# Reading a minibinder interface with a BPSL0761 family protein

The target is a BPSL0761 family protein from an unclassified Hydrogenophaga, or possibly one domain of it.

Target sequence: MTTPAERTRALRVASELLQDLVLRQDVPADLRVRAQRVLHHYPEEWQLRMMAEDWQRLGISTFGLEPEPGRPDPLDQLLTLKLRQG

Starting minibinder, 91 residues: SKLSREELEKEIKEAFREFREAFKEFKDFTKEHNLDYSDIENAARYELMYMEYKSKYLSSYSEEELEKILNYFRGLNKRFRQFFDNLKANV

The two are predicted to dock like this:
């Protein structure tokens, strides 16, 4: 049984998979074009984050989305790395 | 002691505006010095969109949620400013 948080992760990771398909030379060109067309309309990470948070906050996440536990904020993660390198 | 709802909403909008202004200064600085920080720029742009969304719909949040939003925005401002200050000192 997929949890709402697992569903959110699946949507995020699907974007990464589609990006990989677009870039790989060993993928047939028609599949790369289809992947690119889907990505063109795919929700951005901030939109997925927003939807998951709103569904959880409104108490309707059972068949929807929920924030991924322990998922680092990409900006905060990058800032932490940059500040440690000095 | 405890901020009223009106004060919380005002502070959140101020924190959003502060981040937006800092991001603009950062983009201007990296362009002026021909620096490539596209990873930070892209992540910050997405965060700005997130902040803008929260700032437009503040009436939908409880005071407890508003406090968490404010702390989150202020934390990002502090860390981004710290990073930007370090960057400026090294150029």
């Amino acid at each position: 049984m997929t949890t709402p948080a697992e569903r959110t992760r699946a949507l995020r990771v699907a974007s990464e998979l589609l990006q990989d398909l677009v870039l790989r030379q060993d993928v047939p060109a028609d599949l790369r074009v289809r992947a690119q067309r889907v990505l063109h309309h795919y929700p951005e990470e901030w939109q997925l984050r927003m939807m998951a948070e709103d569904w959880q906050r409104l108490g309707i996440s059972t068949f929807g989305l929920e924030p991924e536990p322990g998922r680092p904020d990409p900006l905060d993660q990058l800032l932490t790395l940059k500040l440690r390198q000095g | 002691s405890k901020l009223s709802r009106e004060e919380l909403e005002k502070e959140i909008k101020e924190a959003f505006r502060e981040f937006r202004e800092a991001f603009k200064e950062f983009k201007d600085f990296t362009k002026e010095h021909n620096l490539d920080y596209s990873d930070i720029e892209n992540a910050a742009r997405y965060e700005l969109m997130y902040m803008e969304y929260k700032s437009k719909y503040l009436s939908s949040y409880s005071e407890e949620e508003l406090e968490k939003i404010l702390n989150y925005f202020r934390g990002l401002n502090k860390r981004f400013r710290q990073f930007f200050d370090n960057l400026k000192a090294n150029v």

The site spans two mostly helical stretches of the target. One runs from Glu44 to Arg57 and sets Trp46 and Met50 among charged residues, including Arg49 and Glu53. The other runs from Asp73 to Leu83 and is rich in leucines. The binder faces them mainly with its second and third helices.

All structures here are generated by a model, and the effects on binding are predicted by scoring their interfaces, not measured. Each trial edits the baseline, meaning the best design so far, and is compared with it.

## The second helix, opposite target Trp46 and Glu53

Q: Binder Tyr46, in the second helix, rests against target Trp46. What does Tyr46Ile do?

A: It is predicted to be tolerated, and the baseline stays as it is. Isoleucine also lies against target Trp46, which suggests that this contact does not need an aromatic ring.

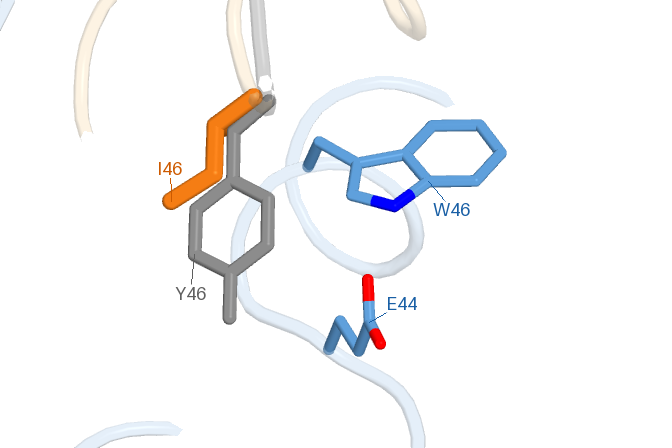
Tyr46Ile near target Glu44 and Trp46, with the old side chain gray, the new one orange and target residues blue. The close-ups each come from a single predicted structure, whose polar contacts are dashed; only those that persist from model to model count as bonds in the text.

Q: Next door, binder Glu47 forms a salt bridge with target Arg49, touches target Leu75 and lies near the like charge of target Asp73. What happens when Glu47Lys is combined with Tyr46Gln, at the contact with target Trp46?

A: The pair is predicted to boost binding and becomes the baseline. Binder Gln46 keeps the tryptophan contact and adds hydrogen bonds to the backbone of target Glu45 and Trp46, while binder Lys47 pairs with target Asp73. Elsewhere, binder Arg45 gains a salt bridge to target Glu44, and binder Asp39 loses one to target Lys82. The new polar contacts may explain the gain, but this trial cannot separate the edits.

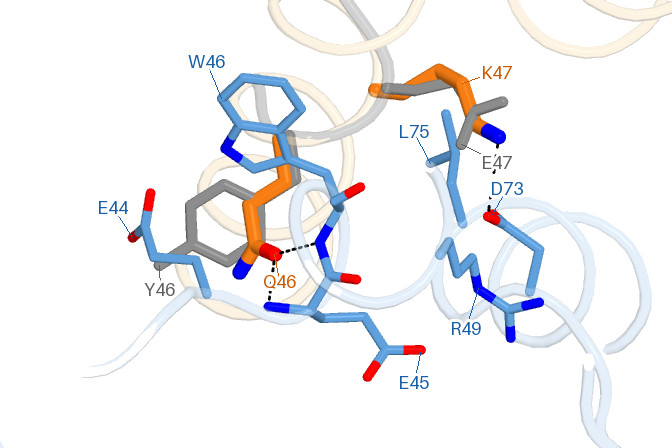
Tyr46Gln and Glu47Lys with target Glu45, Trp46, Arg49, Asp73 and Leu75.

Q: Farther along the helix, binder Lys54 lies against target Met50 and forms a salt bridge with target Glu53. How does Lys54Phe fare?

A: It scores far below the baseline, and the binder can no longer be placed on the target with confidence. There are no reliable new contacts to read, but a rigid, uncharged ring is plausibly a poor replacement for a flexible cation beside a glutamate.

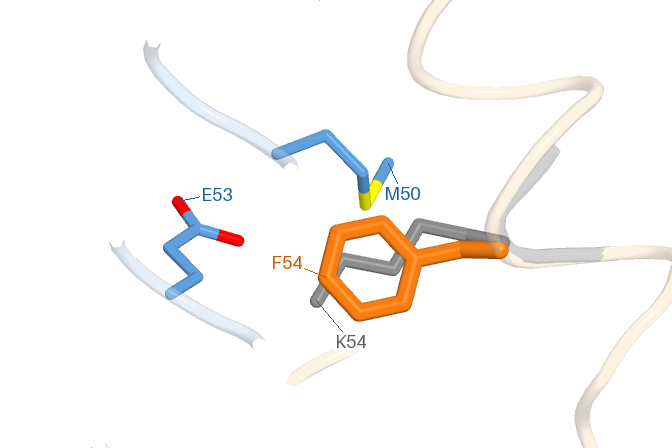
Lys54Phe, laid onto the earlier design's pose, with target Met50 and Glu53.

## Around target Leu75

Q: In the binder's third helix, Leu76 touches target Leu75. Binder Arg79 pairs with target Asp76, hydrogen-bonds to its backbone and to target Thr80, and leans on target Leu79 and Leu83. Binder Asn42, in the second helix, has no consistent partner. What comes of Asn42His, Leu76Ile and Arg79Lys together?

A: The combination is predicted to be advantageous, and all three edits carry forward. Binder Lys79 keeps the salt bridge to target Asp76 and the hydrogen bond to target Thr80. Binder Ile76 only grazes target Leu75, and binder His42 also lacks a partner. Binder Gln46 gains a hydrogen bond to target Glu44, but the contacts do not clearly explain the gain, and no single edit can be credited.

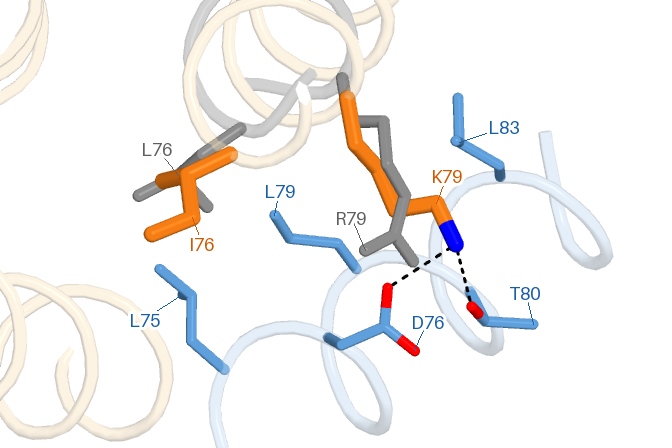
Arg79Lys and Leu76Ile with target Leu75, Asp76, Leu79, Thr80 and Leu83.

Q: Early in the second helix, binder Asp39 touches target Leu78, and binder Ala43 sits against target Leu75. What is the effect of Asp39Val with Ala43Gly?

A: The variant is predicted to bind far worse, and its position on the target is uncertain. Glycine removes a packing methyl group, and neither glycine nor branched valine favors a helix. A loosened helix is one possible cause, though either edit could be responsible.

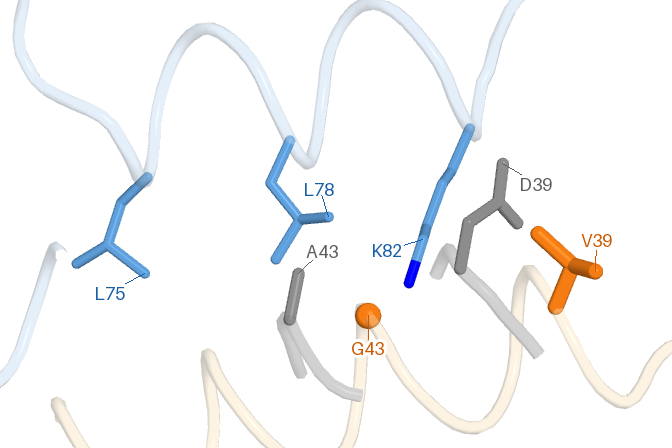
Ala43Gly and Asp39Val with target Leu75, Leu78 and Lys82.

## Around target Arg49 and Asp73

Q: Binder Lys47 pairs with target Asp73 and touches target Leu75, with the positive target Arg49 close by. What does Lys47Glu, a return to the starting residue, do?

A: It scores above the baseline and takes its place. Glutamate still touches target Leu75, but pairs with target Arg49 and sits near the negative target Asp73. Either charge meets one attraction and one repulsion here, and pairing with the arginine appears to be worth more. This also suggests that Tyr46Gln drove the gain when it arrived with Glu47Lys.

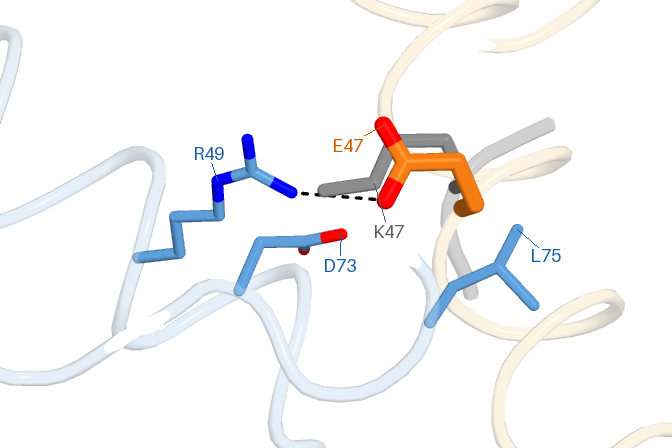
Lys47Glu with target Arg49, Asp73 and Leu75.

Q: Binder Tyr50 lies across target Arg49, Met50 and Glu53, and hydrogen-bonds to that glutamate. What follows from Tyr50Lys?

A: The edit is predicted to be severely damaging. Lysine touches target Trp46 and Met50 and pairs with target Asp73, but brings its charge close to target Arg49. Binder Gln46 loses its bonds to the target backbone, and binder Arg45 its salt bridge. One new ion pair apparently cannot repay these losses and that of the ring.

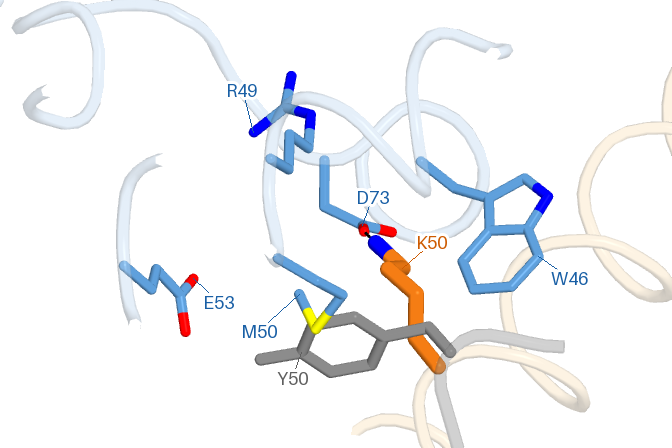
Tyr50Lys with target Trp46, Arg49, Met50, Glu53 and Asp73.

Q: Binder Met49 touches target Trp46, binder Lys54 meets target Met50 and Glu53, and binder Tyr72, in the third helix, hydrogen-bonds to target Arg49. How do Met49Val, Lys54Tyr and Tyr72Glu fare together?

A: They are predicted to diminish binding sharply. Valine keeps the tryptophan contact, tyrosine offers target Glu53 a hydrogen bond in place of a salt bridge, and the new glutamate lands near target Asp73. Both the lost ion pair and the added repulsion could contribute. The former would fit the Lys54Phe result.

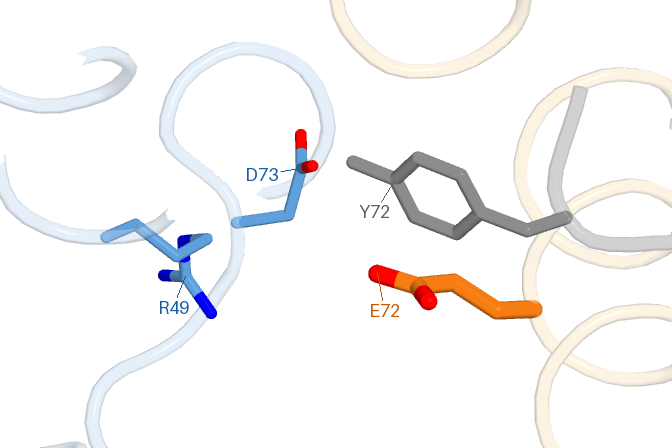
Tyr72Glu with target Arg49 and Asp73.

## The flanks at target Leu83 and Glu44

Q: Binder Gln82, in the third helix, rests on target Leu83. What does Gln82Leu change?

A: The variant scores about level with the baseline and is not kept. The new leucine meets target Leu83 too, while binder Lys79 loses touch with it. A more hydrophobic side chain seems to add little at this edge.

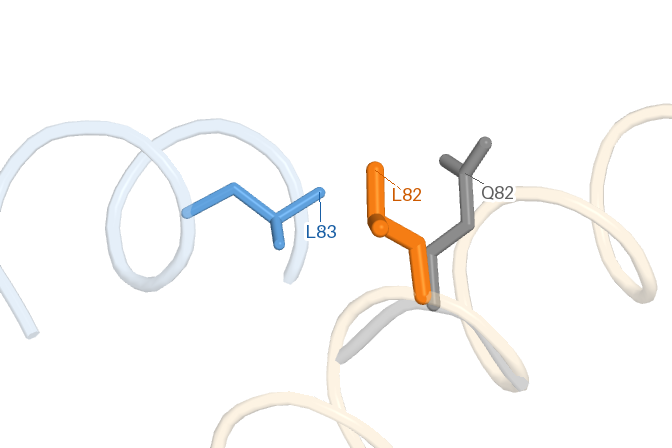
Gln82Leu with target Leu83.

Q: Binder Gln46 lies against target Glu45 and hydrogen-bonds to target Glu44 and the backbone of target Glu45 and Trp46. What about Gln46Leu?

A: This variant is predicted to bind much worse. Leucine packs against target Trp46, but its side chain cannot form hydrogen bonds. Since the two residues are similar in size, the amide is probably what matters. That fits the tie between tyrosine and isoleucine, which also offer only packing here.

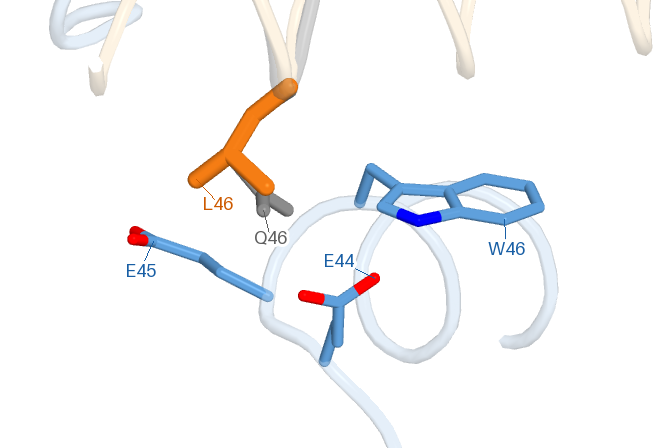
Gln46Leu with target Glu44, Glu45 and Trp46.

## Across the middle of the site

Q: Binder Tyr50 covers target Arg49, Met50 and Glu53, while binder Ser60 hydrogen-bonds to target Arg57 through both backbone and side chain. What do Tyr50Glu and Ser60Ala do?

A: Together they score below the baseline. Binder Glu50 touches target Trp46 and Met50 and pairs with target Arg49, but lies near target Asp73. Binder Glu47 and Tyr72 both lose their bonds to that arginine, and binder Ala60 keeps only the backbone bond. The new glutamate may simply displace existing partners, although the missing serine hydroxyl could also count.

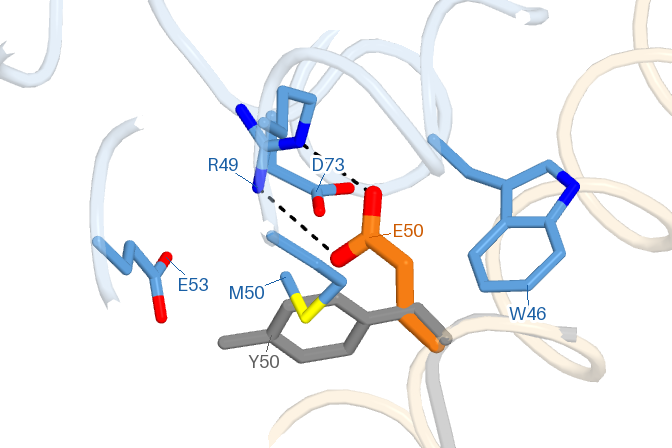
Tyr50Glu with target Trp46, Arg49, Met50, Glu53 and Asp73.

Q: Binder Glu47 pairs with target Arg49 and touches target Leu75, close to target Asp73. How does Glu47Tyr compare?

A: It is predicted to diminish binding. Tyrosine keeps the leucine contact but gives up the salt bridge. Binder Arg45 also loses its ion pair, and binder Gln46 its bonds to the target backbone. Relieving the repulsion from target Asp73 seems not to offset these losses.

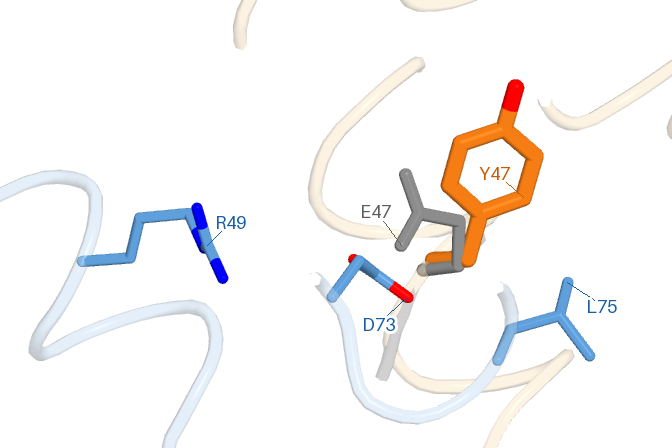
Glu47Tyr with target Arg49, Asp73 and Leu75.

Q: Binder Ala43 fits against target Pro74 and Leu75, binder Gln46 bonds to target Glu44 and the adjoining backbone, and binder Phe83 rests on target Leu79 and Lys82. What results from Ala43Met, Gln46Leu and Phe83Gln?

A: The set is predicted to be highly damaging, and no dependable model of the complex emerges. Gln46Leu is costly by itself and may be explanation enough. Crowding by methionine or loss of the phenyl ring could add to it.

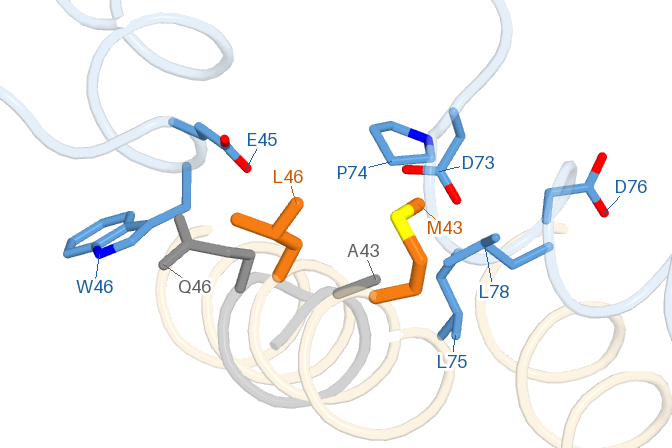
Gln46Leu and Ala43Met, laid onto the earlier design's pose, with target Glu45, Trp46, Pro74 and Leu75.

## Along the third helix

Q: Binder Glu65 lies against target Arg57. What does Glu65Gln do?

A: Predicted binding is essentially unchanged, and the baseline stands. Glutamine makes the same contact. The glutamate forms no salt bridge in the model, which may be why its charge is dispensable.

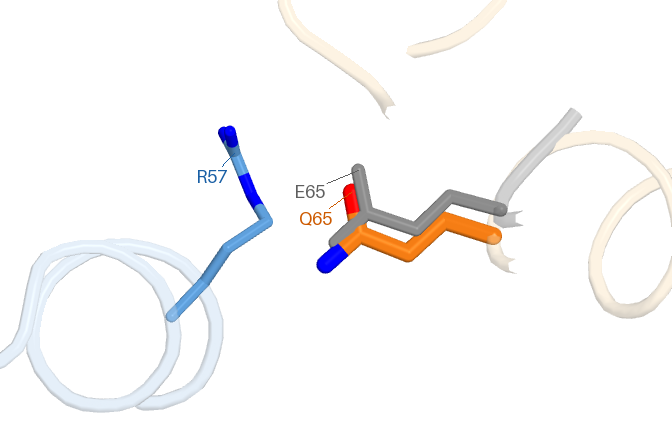
Glu65Gln with target Arg57.

Q: Binder Lys78 has no lasting contact with the target. What happens when Lys78Glu reverses its charge?

A: The reversal is predicted to be tolerated, but is not carried forward. Glutamate finds no target partner either, so the position probably lies outside the interface.

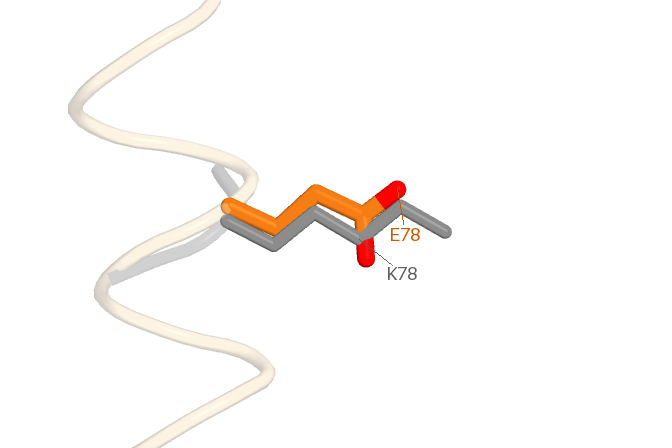
Lys78Glu, with no target residue close enough to be drawn.

Q: Binder Ala43 touches target Pro74 and Leu75, and binder Phe83 touches target Leu79 and Lys82. How do Ala43Ser and Phe83Leu fare?

A: They score on a par with the baseline, which remains in place. Serine still meets target Leu75, and the new leucine reaches target Leu79, Lys82 and Leu83. One side chain stays small and the other hydrophobic, which likely preserves the fit.

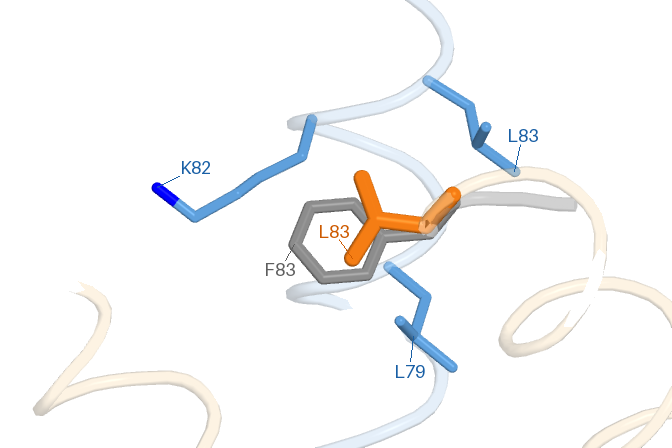
Phe83Leu with target Leu79, Lys82 and Leu83.

Q: Binder Arg45 forms a salt bridge with target Glu44, far from where binder Phe83 meets target Leu79 and Lys82. What comes of Arg45Glu with Phe83Arg?

A: The variant is predicted to bind about as well as the baseline and does not replace it. The salt bridge disappears, while binder Arg83 hydrogen-bonds to the backbone of target Leu79, Thr80 and Leu83 and lies along target Leu83, Arg84 and Gln85. Binder Tyr37 and Ile40 also gain contacts with target leucines. A loss and a gain may cancel, or neither edit may matter much.

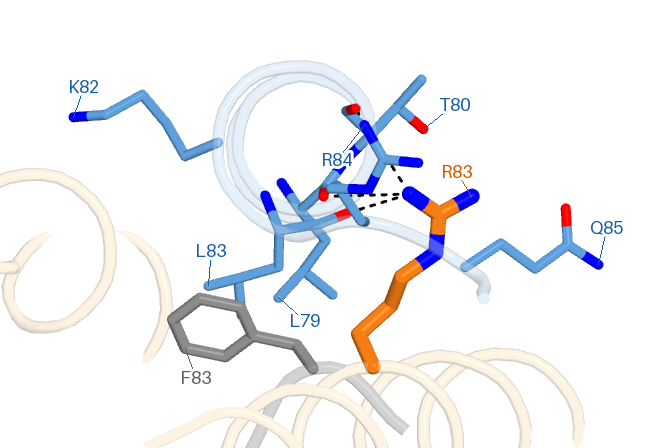
Phe83Arg with target Leu79, Thr80, Lys82, Leu83, Arg84 and Gln85.

## The whole interface

The best design is the baseline left by the Lys47Glu trial. It differs from the start by Asn42His, Tyr46Gln, Leu76Ile and Arg79Lys, is predicted to bind far better, and has a confidently modelled interface.

Final sequence: SKLSREELEKEIKEAFREFREAFKEFKDFTKEHNLDYSDIEHAARQELMYMEYKSKYLSSYSEEELEKILNYFRGINKKFRQFFDNLKANV

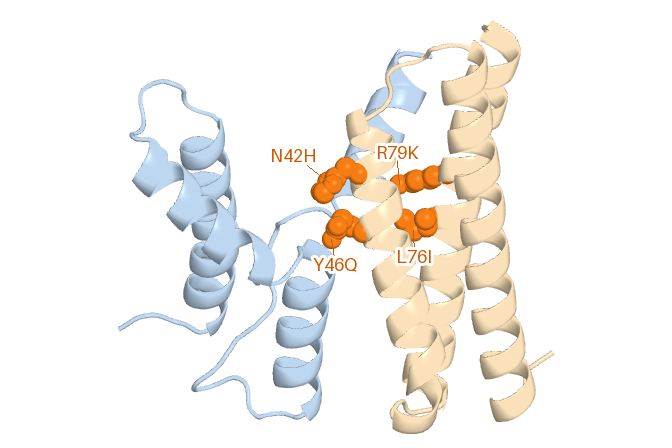
The final complex, with the target pale blue, the binder pale orange and side chains that differ from the start as orange spheres.

The predictions favor a binder anchored by its second helix. They prefer glutamine at position 46 to bond with target Glu44 and the nearby backbone, and glutamate at 47 to pair with target Arg49. They also favor tyrosine at 50, spanning target Arg49, Met50 and Glu53, and lysine at 54 opposite target Glu53. A small alanine or serine at 43 appears to suit target Leu75, though that evidence comes from combined edits.

Around this core, binder Phe19, Ile40 and Phe80 cover the target's leucines, and binder Tyr53 covers target Trp46 and Met50, all untested here. Binder Tyr72 bonds to target Arg49, and binder Lys79 supplies a positive charge to target Asp76. Binder positions 65, 78, 82 and 83 appear more permissive.

The predictions disfavor a purely hydrophobic side chain at binder position 46, lysine or tyrosine at 47, a charge at 50 and an aromatic ring at 54. More tentatively, they argue against valine at 39, glycine or a bulky residue at 43, and an acid at 72 beside target Asp73.